User: The target is ubiquinone biosynthesis accessory factor UbiT from Corallincola.

Target sequence: MLPLKLRDWIVSHGPGLVRRPLSVTPFAVYRPLLAKVLDQLLAEPLAEGELDFLEGRWLKIDISDLGMEFCLSVSNEQLKLSSNIPDSDVIFSAQLNDLVLISARREDPDTLFFQRKLKIEGDTELGLEVKNLLAQLDMELLPGWLQKSSETAADWVESANRRQLIESDPA

Starting nanobody, numbered sequentially along the chain: EVQLVESGGGQVETGGSLRLSCQASGSTSSILMVAWFRQRPGKEREFVATIQSKYGPTTYGSSVKGRFTISRDNAKSTVYLQMNSLKPEDTAVYYCYALTKYGESWGQGTQVTVSS

This is the structural model for those sequences.
């Protein structure tokens, strides 16, 4: 069991530490894992036509504290994944810890959107469709190891946020 | 351009209920989402509840979930916030917000005061 101070340090500084090695790692190296996770998560929505709004359109995902971005589209009922699409139709930006909270169902995308922690740039109507999809994704479709990892990470993030809130709000 | 007018605010005792209304006018067909925010004394404006103009779930802030209900009447271009089981902590100015295809719009706010 890690000490609470170490957990809090990992929550606040971990993404910055990962950013450096990630910035020198070609997209092709992590693309297969990313594609597998996305295929598993989105297969059912794709088959049910819930991703049709992305047909011929590009969504950029920007995990800003990791410096990681990738682009997602749909073509011929198949997911398309790319590292760089100029002039994506919509950009979703968030930090890793907030995405962890969404994945473990500890926060919802609407709350984070109105708190300005989830940012939408570009085609607003398209961006709301993406946000709605994110809110309704079945996270049980993720691989079991990833579900367990995200639950643990979410516990750490929530605990750290709660301790920060207490320290910054004396009364 | 969308204009939002809140109404229904007032004073109520702890445990009571109020219903806020937000009537939209102007280019109401451009509205994608309507939300309620509130600003409690000495605090920053915080999210309360949201409803989309099309299909989609309603979402609530954690402090009001289970007590507040957002709904809409499309024929009147009006969104409602039903506030039940009110607490003194719910005392705030409540603002209506609309996200449109062209930008954001805010109402003027309505005061809700919950007495002990």
């Amino acid at each position: 069991m890690l000490p609470l101070k170490l957990r809090d340090w990992i929550v606040s500084h971990g993404p910055g530490l990962v950013r450096r090695p990630l910035s020198v790692t070609p997209f092709a190296v992590y693309r297969p894992l990313l594609a597998k996770v996305l295929d598993q998560l989105l297969a059912e929505p794709l088959a049910e036509g819930e991703l049709d709004f992305l047909e011929g359109r590009w969504l950029k995902i920007d995990i800003s504290d990791l410096g990681m971005e990738f682009c997602l589209s749909v073509s011929n009922e198949q997911l398309k994944l790319s590292s760089n699409i100029p002039d994506s139709d919509v950009i979703f930006s968030a930090q890793l810890n907030d995405l962890v909270l969404i994945s473990a169902r500890r926060e919802d995308p609407d709350t984070l959107f109105f708190q300005r922690k989830l940012k939408i740039e570009g085609d607003t109507e398209l961006g709301l469709e993406v946000k709605n999809l994110l809110a309704q994704l079945d996270m049980e479709l993720l691989p079991g190891w990833l579900q367990k990892s995200s639950e643990t990470a979410a516990d750490w993030v929530e605990s750290a946020n709660r301790r920060q809130l207490i320290e910054s709000d004396p009364a | 351009e969308v204009q939002l007018v809140e109404s229904g605010g007032g004073q109520v005792e702890t445990g009571g209920s109020l219903r806020l209304s937000c009537q939209a006018s102007g280019s109401t067909s451009s509205i994608l989402m309507v939300a309620w925010f509130r600003q409690r004394p000495g605090k920053e404006r915080e999210f309360v509840a949201t409803i989309q103009s099309k299909y989609g779930p309603t979402t609530y802030g954690s402090s009001v979930k289970g007590r507040f209900t957002i709904s809409r009447d499309n024929a009147k271009s009006t969104v409602y916030l039903q506030m039940n089981s009110l607490k003194p902590e719910d005392t705030a100015v409540y603002y209506c917000y609309a996200l449109t295809k062209y930008g954001e719009s805010w109402g003027q706010g309505t005061q809700v005061t919950v007495s002990s």

Model: All structures and binding changes here are computed predictions, not laboratory measurements.

User: What do the binder mutations T100S and E104Q do in the first round?

Model: They are predicted to diminish binding sharply. In the binder's CDR3 loop, Thr100 grazes target Thr124, and Glu104 forms a salt bridge with target Arg116. The variant has no reliable pose. Losing that charge pairing is a plausible cause, though neither mutation is isolated. The starting design remains the incumbent.

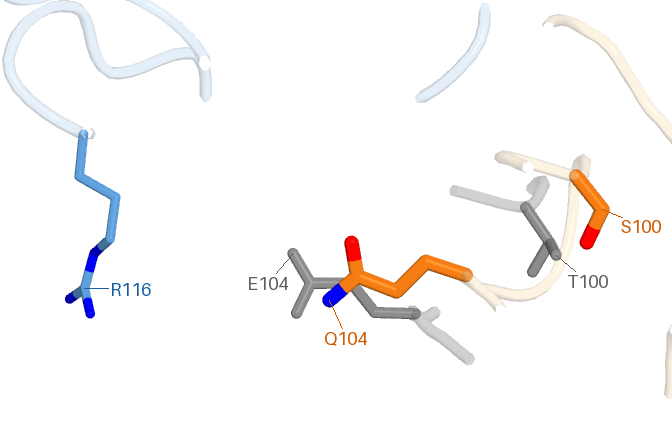
E104Q and T100S near target Arg116, with old side chains gray, new ones orange and target residues blue. Here and below, any dashes link polar atoms that lie close in one sampled model; the text follows the consensus of the predictions, so the two can differ.

User: What about A35I in CDR1?

Model: The modelled interaction gets much weaker. Binder Ala35 rests against target Phe114, and with isoleucine the binder cannot be placed confidently. A branched side chain probably needs more room than the ring leaves.

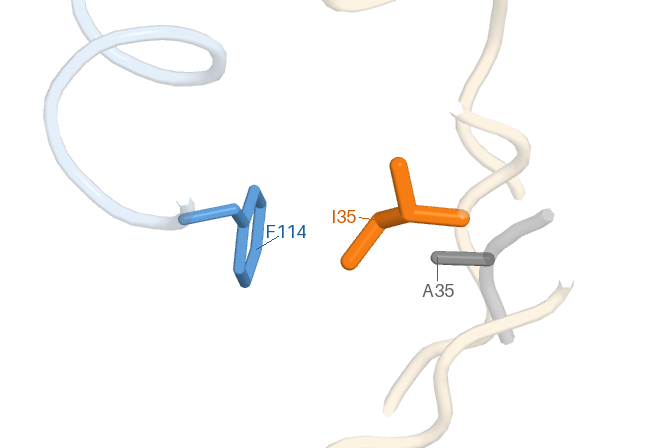
A35I beside target Phe114.

User: How do T50I, Y97P and E104D fare?

Model: They are computed to be highly unfavorable. In the incumbent, Thr50 in CDR2 meets target Asp110 and Phe114, while Tyr97 in CDR3 lies against the same phenylalanine. No dependable pose emerges. Proline may distort the binder's strand, and the shorter Asp104 may struggle to reach target Arg116.

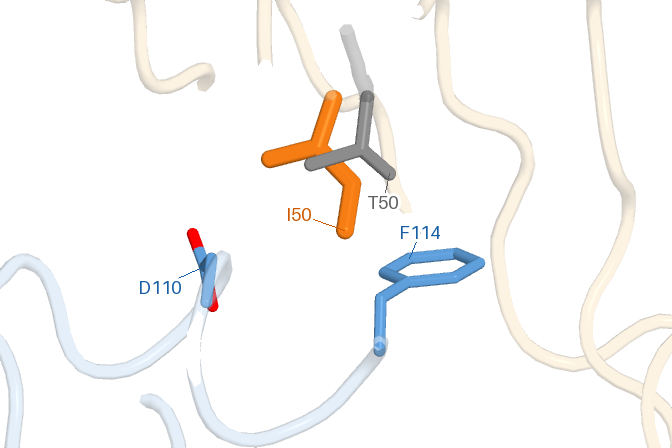
T50I with target Asp110 and Phe114.

User: And Y97M, L99P and T100V, all in CDR3?

Model: The modelled interface deteriorates severely. Binder Leu99 normally covers target Phe113, Thr124 and Leu128, near the contacts of binder Tyr97 and Thr100. The new placement is uncertain. Proline could both remove hydrophobic packing and bend the loop, but the other mutations may contribute.

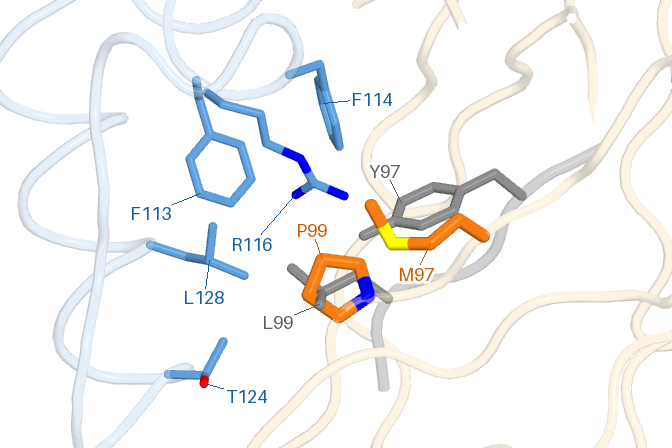
L99P and Y97M with target Phe113, Phe114, Thr124 and Leu128.

User: What happens with Y55R in CDR2?

Model: It is predicted to boost binding, so this variant becomes the incumbent. Binder Tyr55 has no consistent partner, whereas Arg55 brushes target Asn132. Binder Met33 gains packing against target Leu128, while binder Lys43 and Phe47 lose target Asp169 and Thr111, respectively. These contacts do not clearly explain the gain, though a positive charge may suit the target's nearby acidic residues.

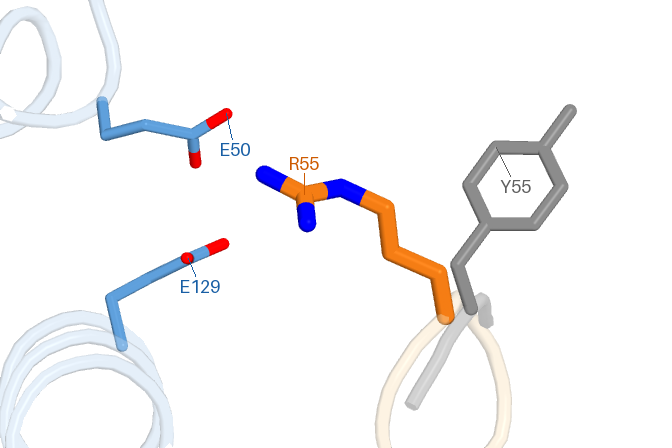
Y55R with target Glu50 and Glu129.

User: From there, what do R55I, P57L and E104Y do?

Model: They are expected to reduce affinity greatly. Binder Arg55 and Pro57 lightly touch target Asn132, with Pro57 also grazing target Asp110. The variant finds no convincing pose. Tyrosine cannot replace binder Glu104's salt bridge, which may matter more than those faint contacts.

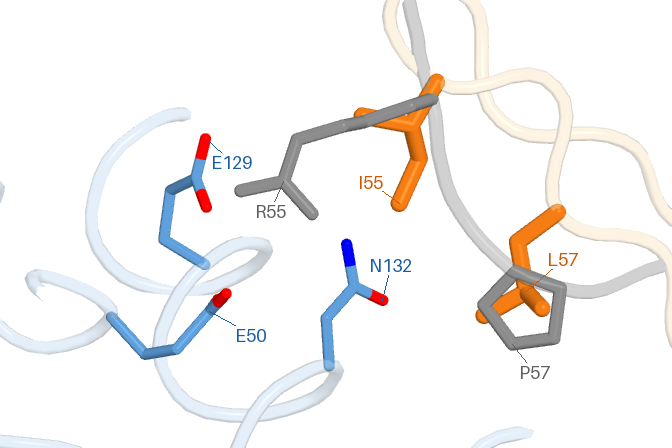
P57L and R55I laid onto the earlier design's pose, near target Glu50, Glu129 and Asn132.

User: How about L32G in CDR1?

Model: The modelled interaction becomes far weaker. Binder Leu32 lies across Thr124, Glu125 and Leu128 on a target helix. Glycine removes that side chain and the pose becomes unreliable, suggesting that the packing matters, although added loop flexibility could also hurt.

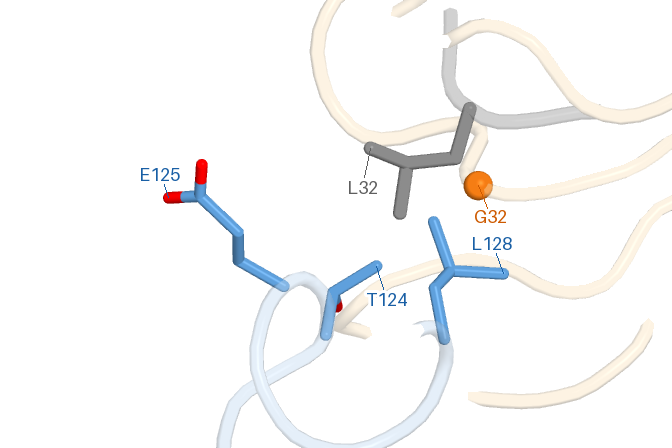
L32G with target Thr124, Glu125 and Leu128.

User: What comes of Q52L, R55L and Y97F?

Model: The set is computed to be unfavorable. At binder position 52, a hydrogen bond to target Asn132 gives way to packing against target Leu128, Glu129 and Asn132. Binder Leu55 has no lasting contact, and Phe97 stays on target Phe114. The pose shifts, bringing binder Phe47 to target Asp110 and adding a backbone hydrogen bond from binder Thr58 to target Gln136. However, binder Ala35, Thr50 and Leu99 each lose some packing, which may outweigh those gains.

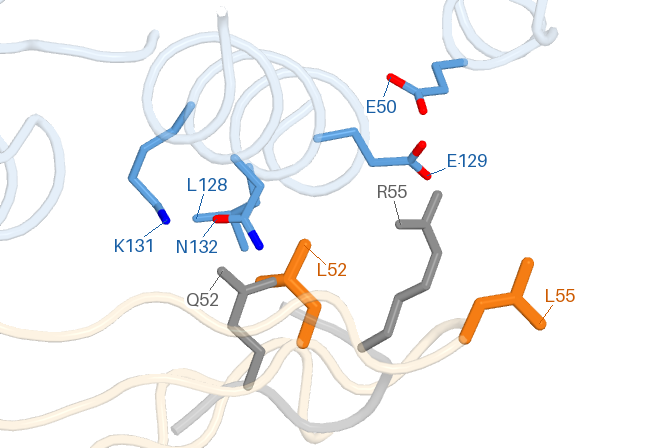
Q52L and R55L with target Leu128, Glu129 and Asn132.

User: And K54Y, R55G and L99K?

Model: These are predicted to diminish binding steeply. The mutations remove binder Lys54's salt bridge with target Glu125 and Arg55's light contact, and no trustworthy pose remains. Lysine at binder position 99 would also put a charge against target Phe113 and Leu128, where burial is probably costly.

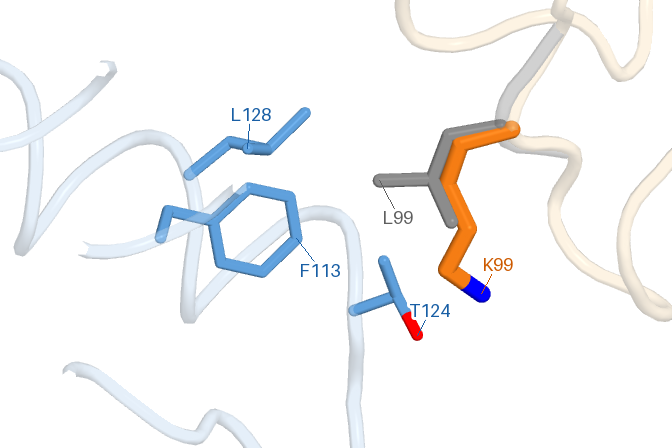
L99K laid onto the earlier design's pose, with target Phe113, Thr124 and Leu128.

User: What does the round with T28V, P57S and L99M show?

Model: The modelled interface deteriorates badly. Binder Thr28 has no regular contact and Pro57 only faint ones, while Leu99 sits on the hydrophobic patch. Methionine might fit there poorly, or serine might loosen CDR2, but without a reliable pose the cause stays unclear.

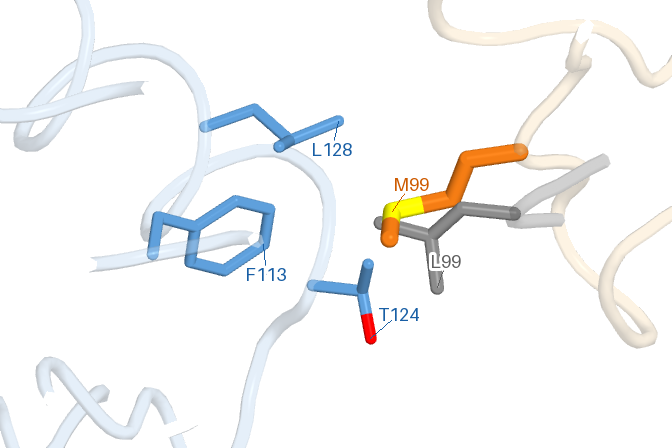
L99M with target Phe113, Thr124 and Leu128.

User: What about Q52H with E104M?

Model: The pair is expected to reduce affinity drastically. Binder Gln52 hydrogen-bonds to target Asn132, and Glu104 pairs with target Arg116. The variant's placement is doubtful, perhaps because histidine changes the hydrogen-bond geometry while methionine removes the charge.

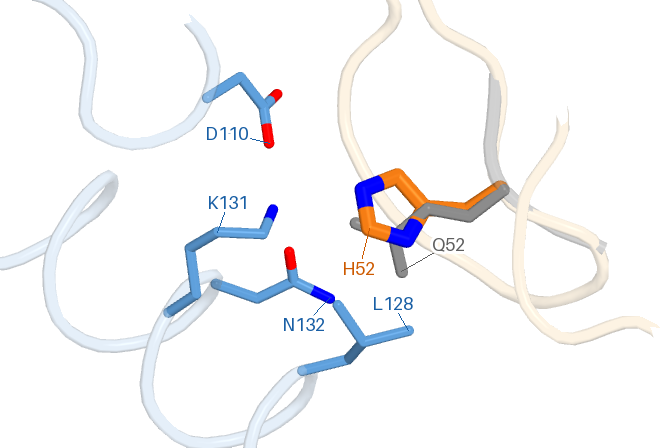
Q52H laid onto the earlier design's pose, with target Asp110, Leu128, Lys131 and Asn132.

User: How do Q52L, R55Y and Y97L compare with the incumbent?

Model: Predicted binding is essentially unchanged, so the incumbent stays. Binder Leu52 again trades its hydrogen bond for packing, Tyr55 has no stable partner, and Leu97 keeps contact with target Phe114. In the shifted pose, binder Phe47 reaches target Asp108 and Asp110, and Thr58 bonds to target Gln136. Meanwhile, binder Lys54 loses its salt bridge, and Thr50 and Thr59 lose packing against target Asp110. The exchanges appear to cancel, and position 97 seems able to manage without a ring.

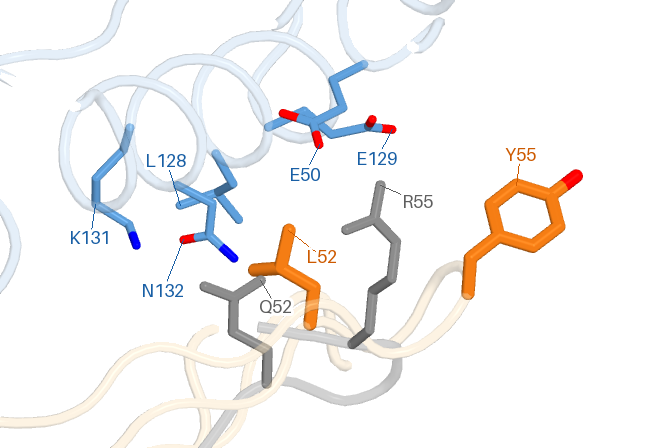
Q52L and R55Y with target Leu128, Glu129 and Asn132.

User: What does E104W do alone?

Model: It is computed to be strongly unfavorable. Bulky, neutral tryptophan cannot form the salt bridge to target Arg116, and no credible pose results. This isolates binder position 104, and the earlier variants, including the one with aspartate, fit a need for both glutamate's charge and its reach.

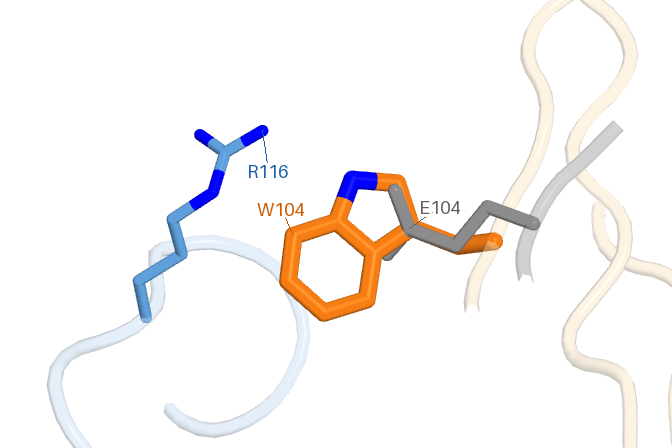
E104W beside target Arg116.

User: And Q52D with R55K?

Model: The modelled interaction gets much weaker. Binder Asp52 retains the hydrogen bond to target Asn132, while Lys55 loses arginine's glancing contact there. Such small changes do not explain the drop, though Asp52 might be repelled by target Asp110 or Glu129.

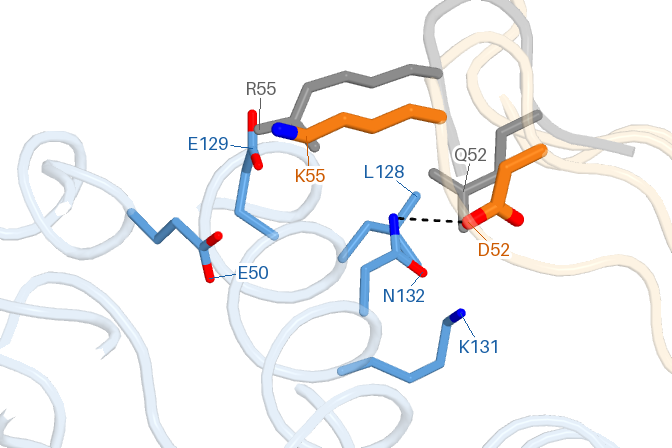
Q52D and R55K with target Glu129, Lys131 and Asn132.

User: What happens with R55G and P57I?

Model: They are predicted to diminish binding. Binder Gly55 no longer reaches target Asn132, and Ile57 skims that residue but loses target Asp110. Binder Lys54 switches its salt bridge from target Glu125 to Glu129. A floppier, less positive CDR2 may be responsible.

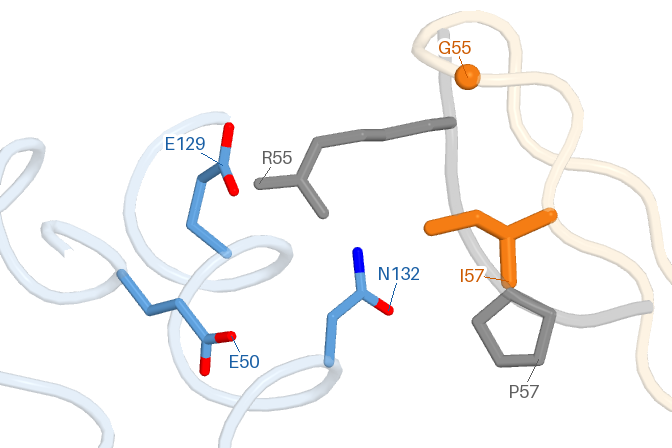
P57I and R55G with target Glu50, Glu129 and Asn132.

User: How about Y97L and L99K?

Model: The modelled interface deteriorates greatly. The incumbent's side chains here cover target Phe114 and the patch around Phe113, whereas the variant has no well-defined placement. Since Leu97 is tolerated in an earlier combination, burying Lys99's charge is the likelier problem.

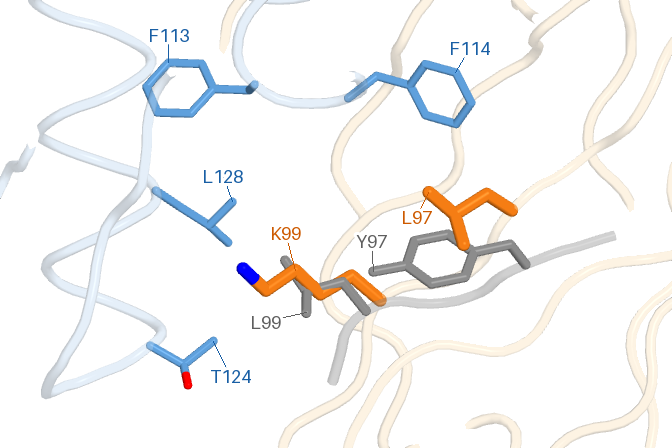
L99K and Y97L with target Phe113, Phe114, Thr124 and Leu128.

User: And Y97M with L99W?

Model: This pair is expected to enhance affinity, and it joins Y55R in the incumbent. Binder Met97 still meets target Phe114, while Trp99 keeps leucine's partners and also reaches target Ile120. The larger ring plausibly fills the hydrophobic patch better, though its effect is not isolated. Binder Phe47 regains target Thr111, and Lys101 settles against target Glu125. Binder Arg55 gains a salt bridge with target Glu129, as Lys54 loses its bridge with target Glu125.

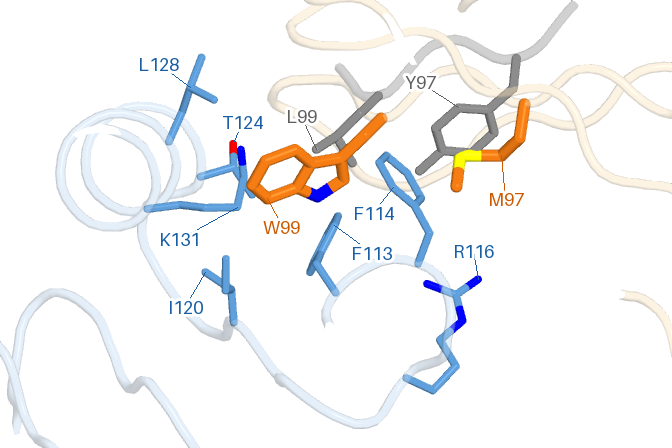
L99W and Y97M with target Phe113, Phe114, Ile120, Thr124 and Leu128.

User: From there, what do Q52N, P57T and T59V do?

Model: The modelled interface improves greatly, and all three CDR2 mutations are kept. Binder Asn52 gives up glutamine's packing against target Leu128 but hydrogen-bonds to target Asp110 as well as Asn132. Binder Thr57 grazes target Asp110, where the incumbent's proline has no steady contact. Binder Val59 stays against target Asp108 and Asp110 without threonine's hydrogen bond.

Elsewhere, binder Lys54 meets target Leu128 and takes over Arg55's bridge to target Glu129. Binder Phe47 gains target Gln115, and Thr50 leaves target Asp110. A short, neutral amide linking two target helices is an appealing explanation, but no single mutation can take the credit.

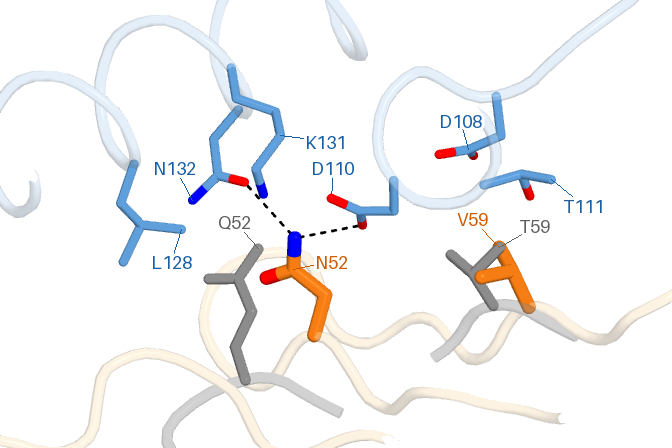
Q52N and T59V with target Asp108, Asp110, Leu128 and Asn132.

User: Which design is best overall?

Model: The one carrying Q52N, Y55R, P57T, T59V, Y97M and L99W. It is predicted to bind far better than the start, with a confidently modelled interface.

Final sequence: EVQLVESGGGQVETGGSLRLSCQASGSTSSILMVAWFRQRPGKEREFVATINSKRGTTVYGSSVKGRFTISRDNAKSTVYLQMNSLKPEDTAVYYCMAWTKYGESWGQGTQVTVSS

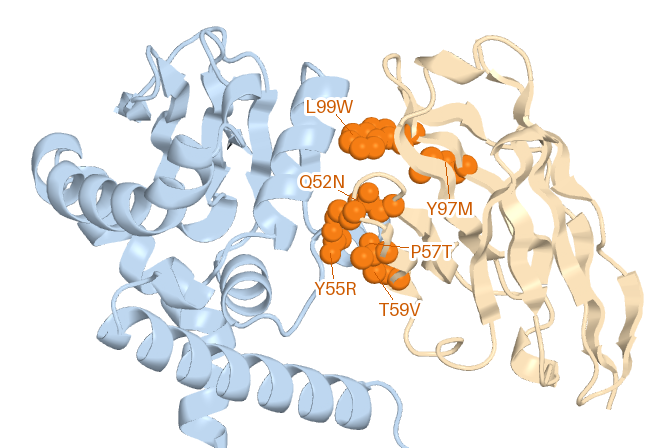
The final complex, with the target pale blue, the binder pale orange and side chains that differ from the start as orange spheres.

User: What does this target want from a binder?

Model: The predictions favor a close-fitting hydrophobic core. Binder Met33, Ala35, Phe37, Phe47, Thr50 and Met97 surround target Phe114, with position 35 best kept small and 97 accepting some hydrophobic variety. Binder Leu32 covers target Thr124 and Leu128, and the large aromatic Trp99 extends to target Phe113 and Ile120.

Around that core, they favor matched polar groups. Binder Glu104 pairs with target Arg116, and neutral Asn52 links target Asp110 and Asn132, with binder Val59 packing nearby. Positive side chains meet the acidic rim: in the final model, binder Lys54 pairs with target Glu129, Arg55 with target Asp108 and Asp110, and Lys101 with target Glu125.

The clearest things to avoid in the binder are added bulk at 35, stripping the side chain at 32 and replacing Glu104. On evidence from combined mutations only, the predictions also disfavor proline at 97 or 99, lysine or methionine at 99, and aspartate or histidine at 52.